# Minibinder design against an NtrC family response regulator

The target was a DNA-binding NtrC family response regulator from Pseudoxanthomonas.

Target sequence: MEKVRRVLFVEDEPDIAEVVADALSSEGFEVCVAANGRDALELLHTGIPFDSVITDVSMPDGVSGIDVAHEAARLNPAAKIIVASGHQLGHLPQLPERFEFIPKPYRLMGLLNAIS

Starting binder: SEREARRILIRFARKLERESPRFEREFRRRLRELGVDLEKSSPVAIFRVARSLYRAARRRGDDEVASKARRFKDAVRLFLSDAEVREVQ

Predicted structure:
């Protein structure tokens, strides 16, 4: 039986989180949503193995998406790590080459391509 | 799939309508005026209805309708292809 792929989706905008999570679920992913960096870290630390993590860089609680991305990569070296930002890549802290950057506003197909 | 995308957008539209009867009235009126059917029309046509309503609400200072229209417009944009995004710019 094929393993269901799990995605951690970190997004502080509730509407976007709802619509994207529904769309990813309809494509067969198991999706966990975190509204901020603190909640994302809590989910990562529950032992749920995430195959992919999609996170915003800037979040309201002071825990950056980059911190979430690094922790996800530490916990699962094979995980696909996608960082979304309204800033151009040159304005972000240096990111590991394994992280994939997607500019906001993204489209659903861009997310699906990155985690597929 | 296109069917799943449409289902998600319709569900979200209905949620926004439940939050604001004024948005519901204005949105459905605009759909009728522009001849757009959420079940059958292209994502581009649906996006244009939402943007049209957003702009009109903004011009008259109706923050409630403008907020809902913007939220729906942004959700539809998530489902547009690259070509469709270029078409609406």
């Amino acid at each position: 039986m094929e393993k269901v792929r799990r995605v951690l989706f970190v997004e502080d905008e509730p509407d976007i989180a709802e619509v994207v999570a529904d769309a990813l679920s309809s494509e067969g992913f198991e999706v966990c949503v975190a509204a901020n960096g603190r909640d994302a870290l809590e989910l990562l630390h529950t032992g749920i193995p995430f195959d992919s993590v999609i996170t915003d860089v800037s979040m309201p609680d002071g825990v950056s998406g980059i911190d979430v991305a690094h922790e996800a990569a530490r916990l699962n070296p094979a995980a696909k790590i996608i960082v979304a930002s309204g800033h151009q890549l040159g304005h972000l802290p240096q990111l590991p080459e394994r992280f994939e950057f997607i500019p906001k506003p993204y489209r659903l197909m861009g997310l699906l391509n990155a985690i597929s | 799939s296109e069917r799943e995308a449409r289902r998600i957008l319709i569900r979200f539209a209905r949620k926004l309508e439940r939050e604001s009867p004024r948005f519901e009235r204005e949105f459905r009126r605009r759909l009728r005026e522009l001849g757009v059917d959420l079940e059958k029309s292209s994502p581009v046509a649906i996006f244009r209805v939402a943007r049209s309503l957003y702009r009109a609400a903004r011009r008259r200072g109706d923050d409630e309708v403008a907020s809902k229209a913007r939220r729906f417009k942004d959700a539809v944009r998530l489902f547009l292809s690259d070509a469709e995004v270029r078409e609406v710019q």

All structures and binding effects described here were computed rather than measured, so even the plausible ones remain predictions.

## The binder's first and fourth helices

Trial 1 changed the binder's Ile8 to Lys, Lys15 to His, Arg71 to Gln and Leu78 to Asn, and predicted affinity decreased sharply. Ile8 and Leu78 had rested on a hydrophobic patch around the target's Val19, while Lys15 and Arg71 had formed salt bridges with its Glu18 and Asp15, respectively. The variant could not be placed reliably, perhaps because it gave up both nonpolar surface and positive charge.

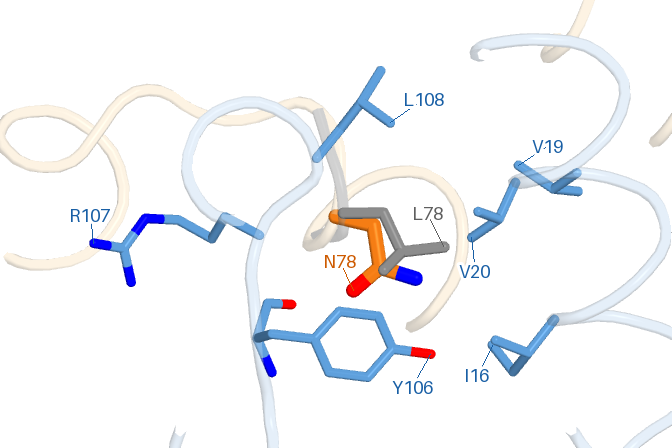
Leu78 to Asn near the target's Val19, Val20 and Tyr106, with the variant laid onto the earlier pose, the old side chain gray, the new one orange and target residues blue. Dashes in these pictures mark polar contacts in a single prediction; the text follows the consensus of the predictions, so the two can differ.

Trial 2 paired Lys15 to Arg with Arg71 to Tyr and ranked lower than the starting design. Arg15 reached both Asp15 and Glu18 of the target, but Tyr71 traded the Asp15 salt bridge for contacts with target Glu13 and Ile16. The binder's Leu78 and Phe79 also slipped off target Val19, which may have outweighed the gains.

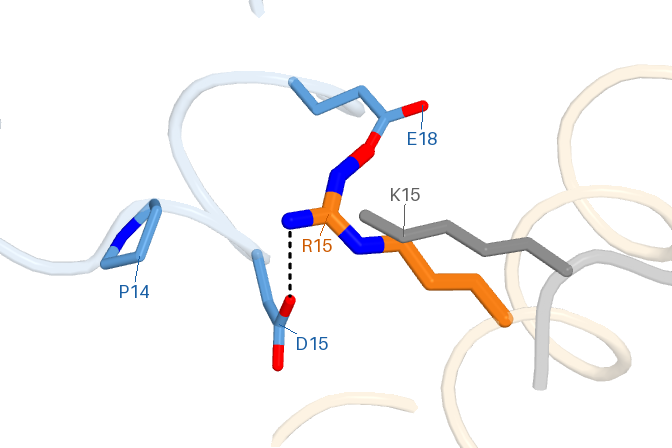
Lys15 to Arg beside the target's Asp15 and Glu18.

## The target's loop and helix around Arg107

With Pro43 to Leu and Arg77 to Tyr in trial 3, computed binding went up. Position 43 had no lasting target contact in either form. Arg77 had touched the target's Pro105 but placed a positive charge near its Arg107. Tyr77 lay against both, and the binder's Leu80 and Ser81 gained backbone hydrogen bonds with Arg107. Relief of repulsion and better packing were plausible causes, though neither mutation was tested alone here. Both were carried forward.

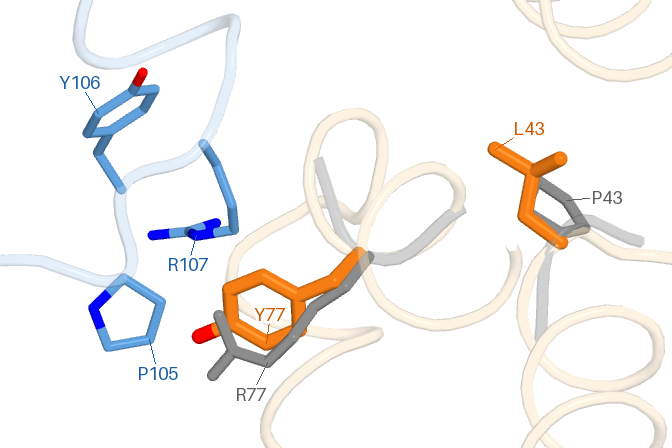
Arg77 to Tyr and Pro43 to Leu, with the target's Pro105, Tyr106 and Arg107.

Trial 4 combined Lys15 to Glu, Leu78 to Met, Phe79 to Ile and Val85 to Ala, and ranked far below the best design so far. No dependable bound structure emerged. Glu15 put a negative charge where lysine had paired with the target's Asp15 and Glu18. The other mutations altered side chains that had covered target residues including Val20, Ala23 and Arg107, so the cause could not be narrowed down.

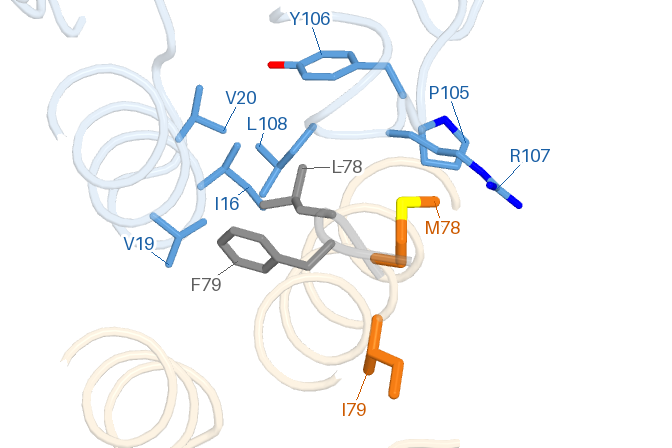
Leu78 to Met and Phe79 to Ile near the target's Val19, Val20, Tyr106 and Leu108.

## The edge near the target's Ser26

Trial 5 changed only Glu4 to Thr, and predicted affinity increased. Glu4, early in the first helix, had leaned on the target's Ser26, which the shorter threonine only grazed. The binder's Arg7 now formed a hydrogen bond with Ser26 and a salt bridge with target Asp22. Removing a nearby negative charge may have freed Arg7 to face the target. Thr4 was kept.

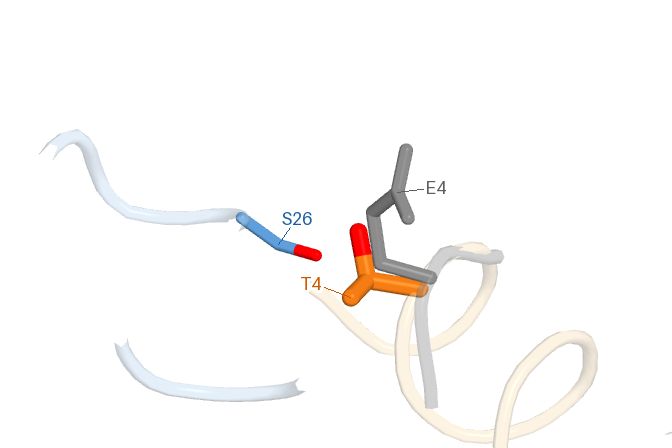
Glu4 to Thr beside the target's Ser26.

## The hydrophobic patch and its acidic rim

In trial 6, Leu78 to Met and Val85 to Phe sent computed binding steeply down. Met78 kept contact with the target's Val20 and Tyr106 and the backbone hydrogen bond with its Leu108, while exchanging Val19 for Ile16. Phe85 rested on target Arg107 as valine had. These modest shifts did not explain so large a drop.

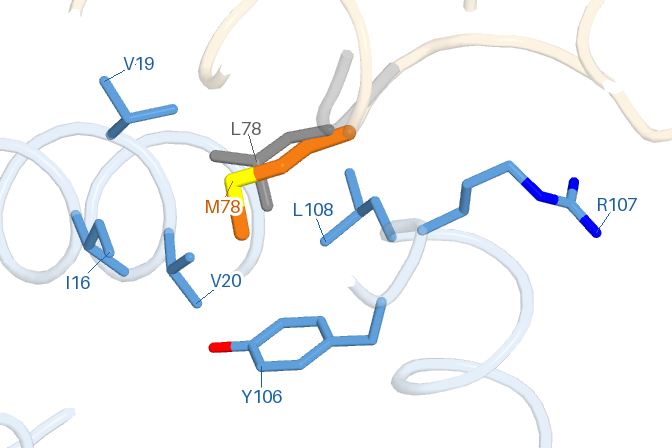
Leu78 to Met among the target's Ile16, Val19, Val20 and Tyr106.

Trial 7 introduced Arg11 to Lys, Phe12 to Leu, Glu24 to Arg and Ser81 to Asp, and predicted affinity was higher. The salt bridge from position 11 moved from the target's Asp22 to its Glu18, which the binder's Lys15 released. Leu12 covered target Asp15 and Val19 as phenylalanine had, and binder Arg71 gained a salt bridge with target Glu13. Arg24 stayed clear of the target, and Asp81 lost the backbone hydrogen bond with its Arg107. Better pairing along the acidic rim may have helped, but no single mutation could be credited. All four entered the best design so far.

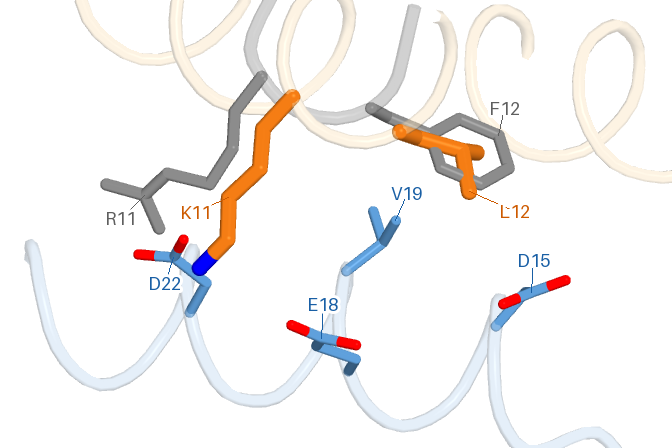
Phe12 to Leu and Arg11 to Lys facing the target's Asp15, Glu18, Val19 and Asp22.

Trial 8 made Leu16 to Tyr, Leu78 to Pro, Phe79 to Tyr and Val85 to Pro, and ranked much lower. Its position on the target was uncertain. Proline lacks a backbone NH and tends to disrupt helices, so Pro78 could have disturbed the segment that hydrogen-bonded to the target's Leu108. Tyr79 also added a hydroxyl to a ring that had sat among the target's nonpolar Val19, Ala23 and Leu108.

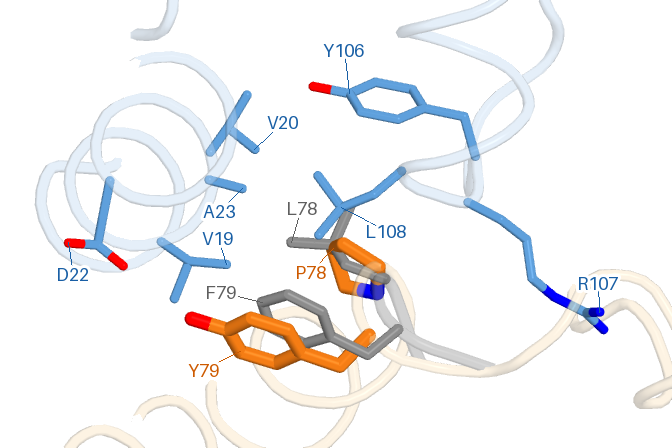
Leu78 to Pro and Phe79 to Tyr near the target's Val19, Ala23, Tyr106 and Leu108.

## The surface of the target's Pro105 and Arg107

Tyr77 to Glu was the sole mutation in trial 9, and predicted affinity decreased. Glutamate might seem a natural partner for the target's Arg107, but it formed no salt bridge and only brushed Pro105 and Arg107, where tyrosine had fitted closely. Binder Arg71 also lost target Glu13. Position 77 appeared to benefit more from a broad ring than from an opposite charge.

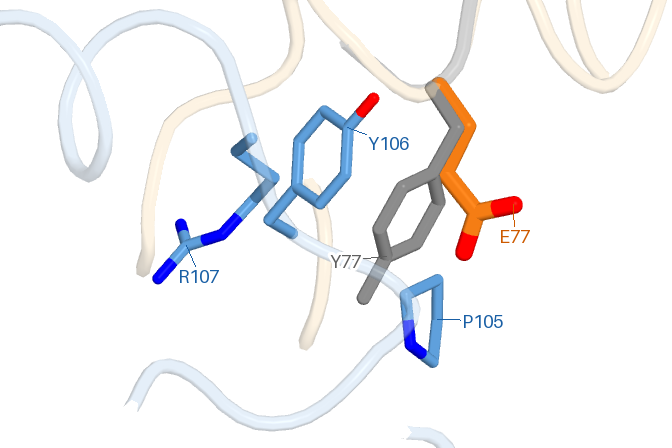
Tyr77 to Glu beside the target's Pro105 and Arg107.

## The target's Val19 helix and the binder's outer surface

Trial 10 changed Ile8 to Met, and computed binding went down a long way. Isoleucine had spanned the target's Val19, Asp22 and Ala23, whereas methionine missed Val19. The binder's Arg7 also lost its bonds to target Asp22 and Ser26. Hydrophobicity alone seemed insufficient here, and the compact, branched shape of isoleucine probably mattered.

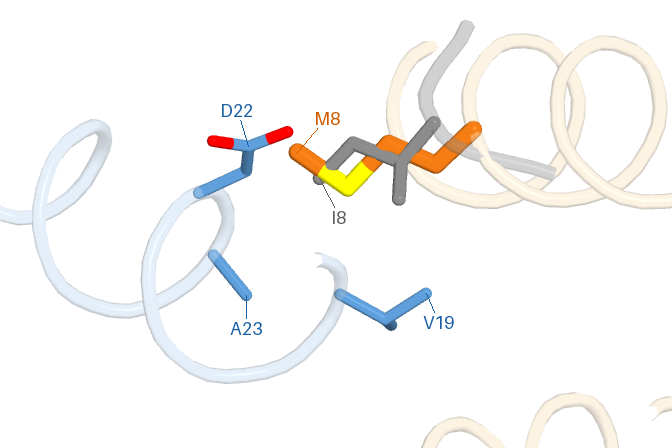
Ile8 to Met against the target's Val19, Asp22 and Ala23.

After Leu34 to Arg in trial 11, predicted affinity was essentially unchanged. Neither side chain, on the binder's second helix, made sustained contact with the target, which probably explained the tolerance. Leu34 stayed.

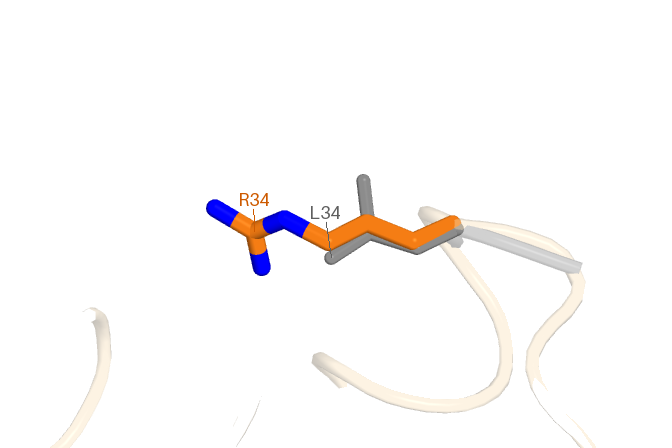
Leu34 to Arg, with no target residue close enough to be drawn.

Trial 12 tried Ile8 to Tyr, which ranked far lower. The larger ring touched the target's Val19 and Asp15 and hydrogen-bonded to the Asp15 backbone, but left Asp22 and Ala23. Binder Arg7 again lost its partners. The new hydrogen bond apparently could not replace isoleucine's fit.

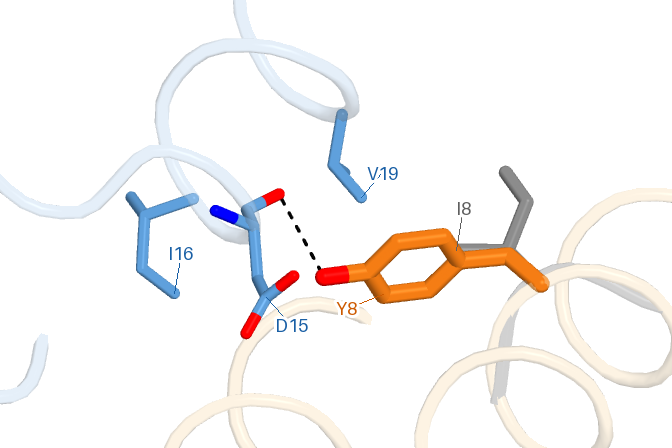
Ile8 to Tyr near the target's Asp15, Ile16 and Val19, with the old binder laid onto the new pose.

Trial 13 combined Glu39 to Arg, Arg59 to Ala, Asp63 to Pro and Asp81 to Ser, and computed binding held about level. The first three positions lay away from the interface, and Ser81, like aspartate, only skimmed the target's Arg107. Binder Lys11 picked up a salt bridge with target Asp22 without evident benefit. None of these mutations was kept.

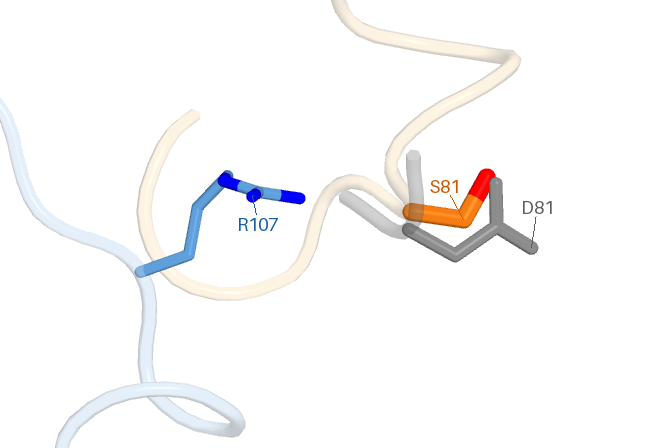
Asp81 to Ser near the target's Arg107.

## Contacts across the binder's first and fourth helices

With Ile8 to Glu and Tyr77 to Arg in trial 14, predicted affinity was much lower. Glu8 left the target's Val19 and Ala23 and brought a negative charge close to its Asp22, while Arg77 kept target Pro105 but no longer lay against Arg107. Either loss could have contributed.

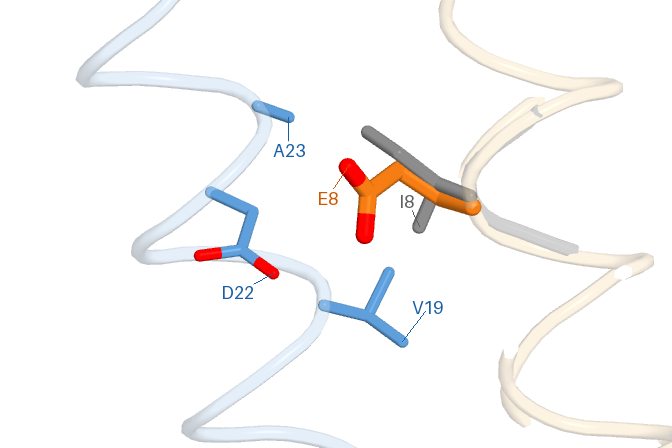
Ile8 to Glu near the target's Val19, Asp22 and Ala23.

Trial 15 brought together Arg71 to Tyr, Phe79 to Trp, Leu80 to Ile and Val85 to Leu, and computed binding went down. Tyr71 hydrogen-bonded to the target's Glu13 but gave up arginine's salt bridges with Glu13 and Asp15. Trp79 lost target Val19, and binder Ile8 lost target Ala23. Ile80 gained contact with target Arg107 as Leu85 drew away from it. Both variants carrying Tyr71 had now ranked lower, although always with other mutations present.

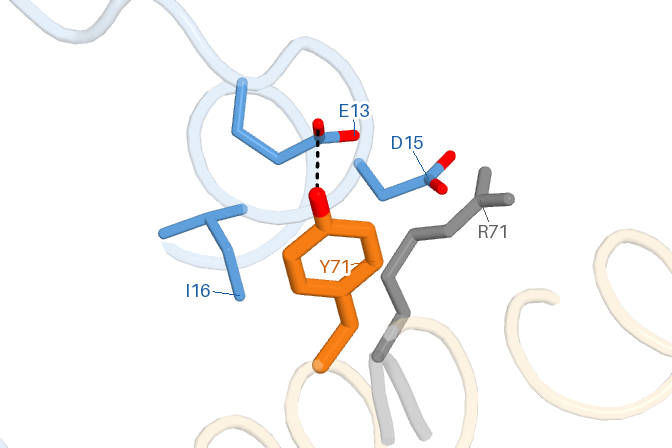
Arg71 to Tyr near the target's Glu13, Asp15 and Ile16.

Trial 16 tested Ile8 to Lys alone, and predicted affinity decreased greatly. Lys8 formed a salt bridge with the target's Asp22 but no longer covered Val19 or Ala23, and binder Arg7 lost Asp22 and Ser26. The lysine seemed to take over a neighbor's partner at the expense of its own packing.

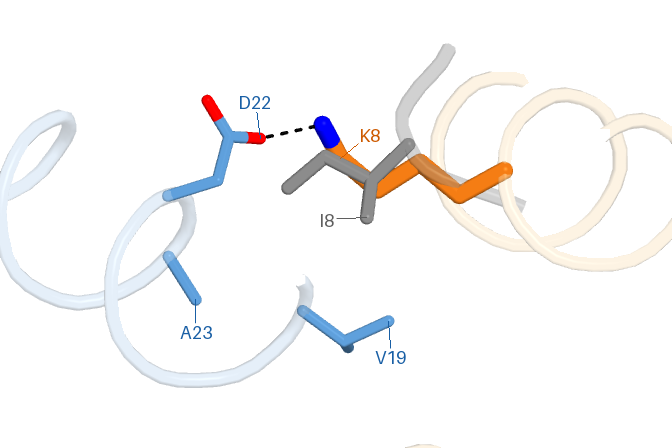
Ile8 to Lys beside the target's Val19, Asp22 and Ala23.

Trial 17 paired Lys15 to Arg with Arg28 to Glu and ranked about the same as the best design so far. Arg15 added a salt bridge with the target's Glu18 to the one with Asp15, while binder Arg71 lost target Glu13, so the changes may have cancelled. Position 28 lay outside the interface. Neither mutation was retained.

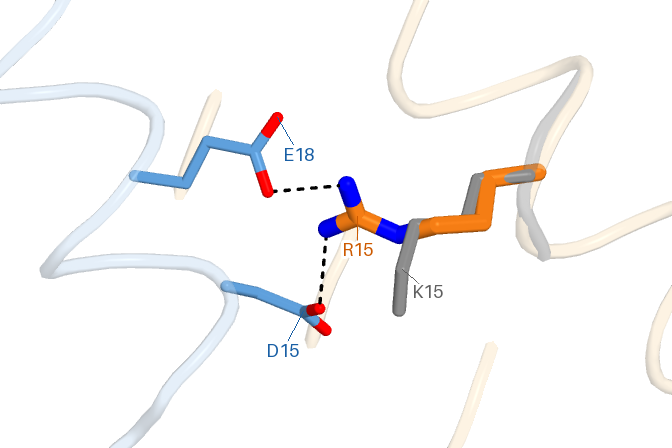
Lys15 to Arg facing the target's Asp15 and Glu18.

## The interface as a whole

The best design overall came from trial 7. It carried Glu4 to Thr, Arg11 to Lys, Phe12 to Leu, Glu24 to Arg, Pro43 to Leu, Arg77 to Tyr and Ser81 to Asp. It ranked far higher than the starting binder, and its interface was predicted with confidence.

Final binder: SERTARRILIKLARKLERESPRFRREFRRRLRELGVDLEKSSLVAIFRVARSLYRAARRRGDDEVASKARRFKDAVYLFLDDAEVREVQ

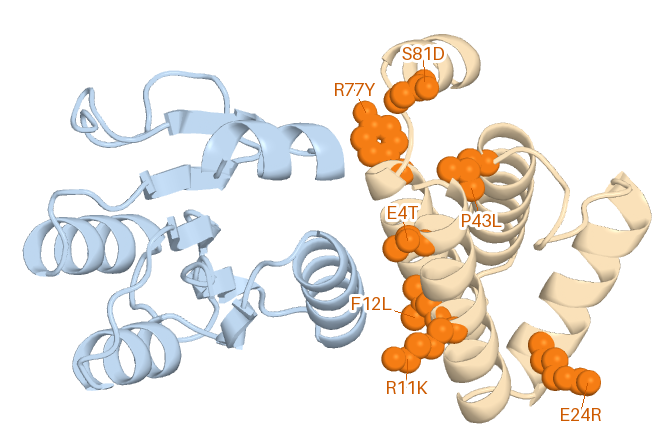
The whole final complex, with the target pale blue, the binder pale orange and side chains that differ from the start as orange spheres.

The predictions favored close-fitting nonpolar side chains over the target's Val19, Val20, Ala23 and Leu108. The clearest case was the binder's Ile8, where Met, Tyr and Lys each sharply reduced predicted affinity on their own. Binder Leu12, Ala75, Leu78 and Phe79 completed the cover, and Leu78 also made a backbone hydrogen bond with target Leu108. Every variant altering Leu78 or Phe79 ranked lower, although each carried other mutations.

Along the target's acidic Glu13, Asp15, Glu18 and Asp22, the predictions favored positive side chains at binder positions 7, 11, 15 and 71, with threonine preferred to glutamate at position 4. Against the target's Pro105 and Arg107, they favored an aromatic Tyr77, with binder Leu80, Asp82 and Val85 also engaging Arg107.

They argued against like charges facing each other, proline in the contacting helices, and trading a snug hydrophobic fit for an extra salt bridge or hydrogen bond.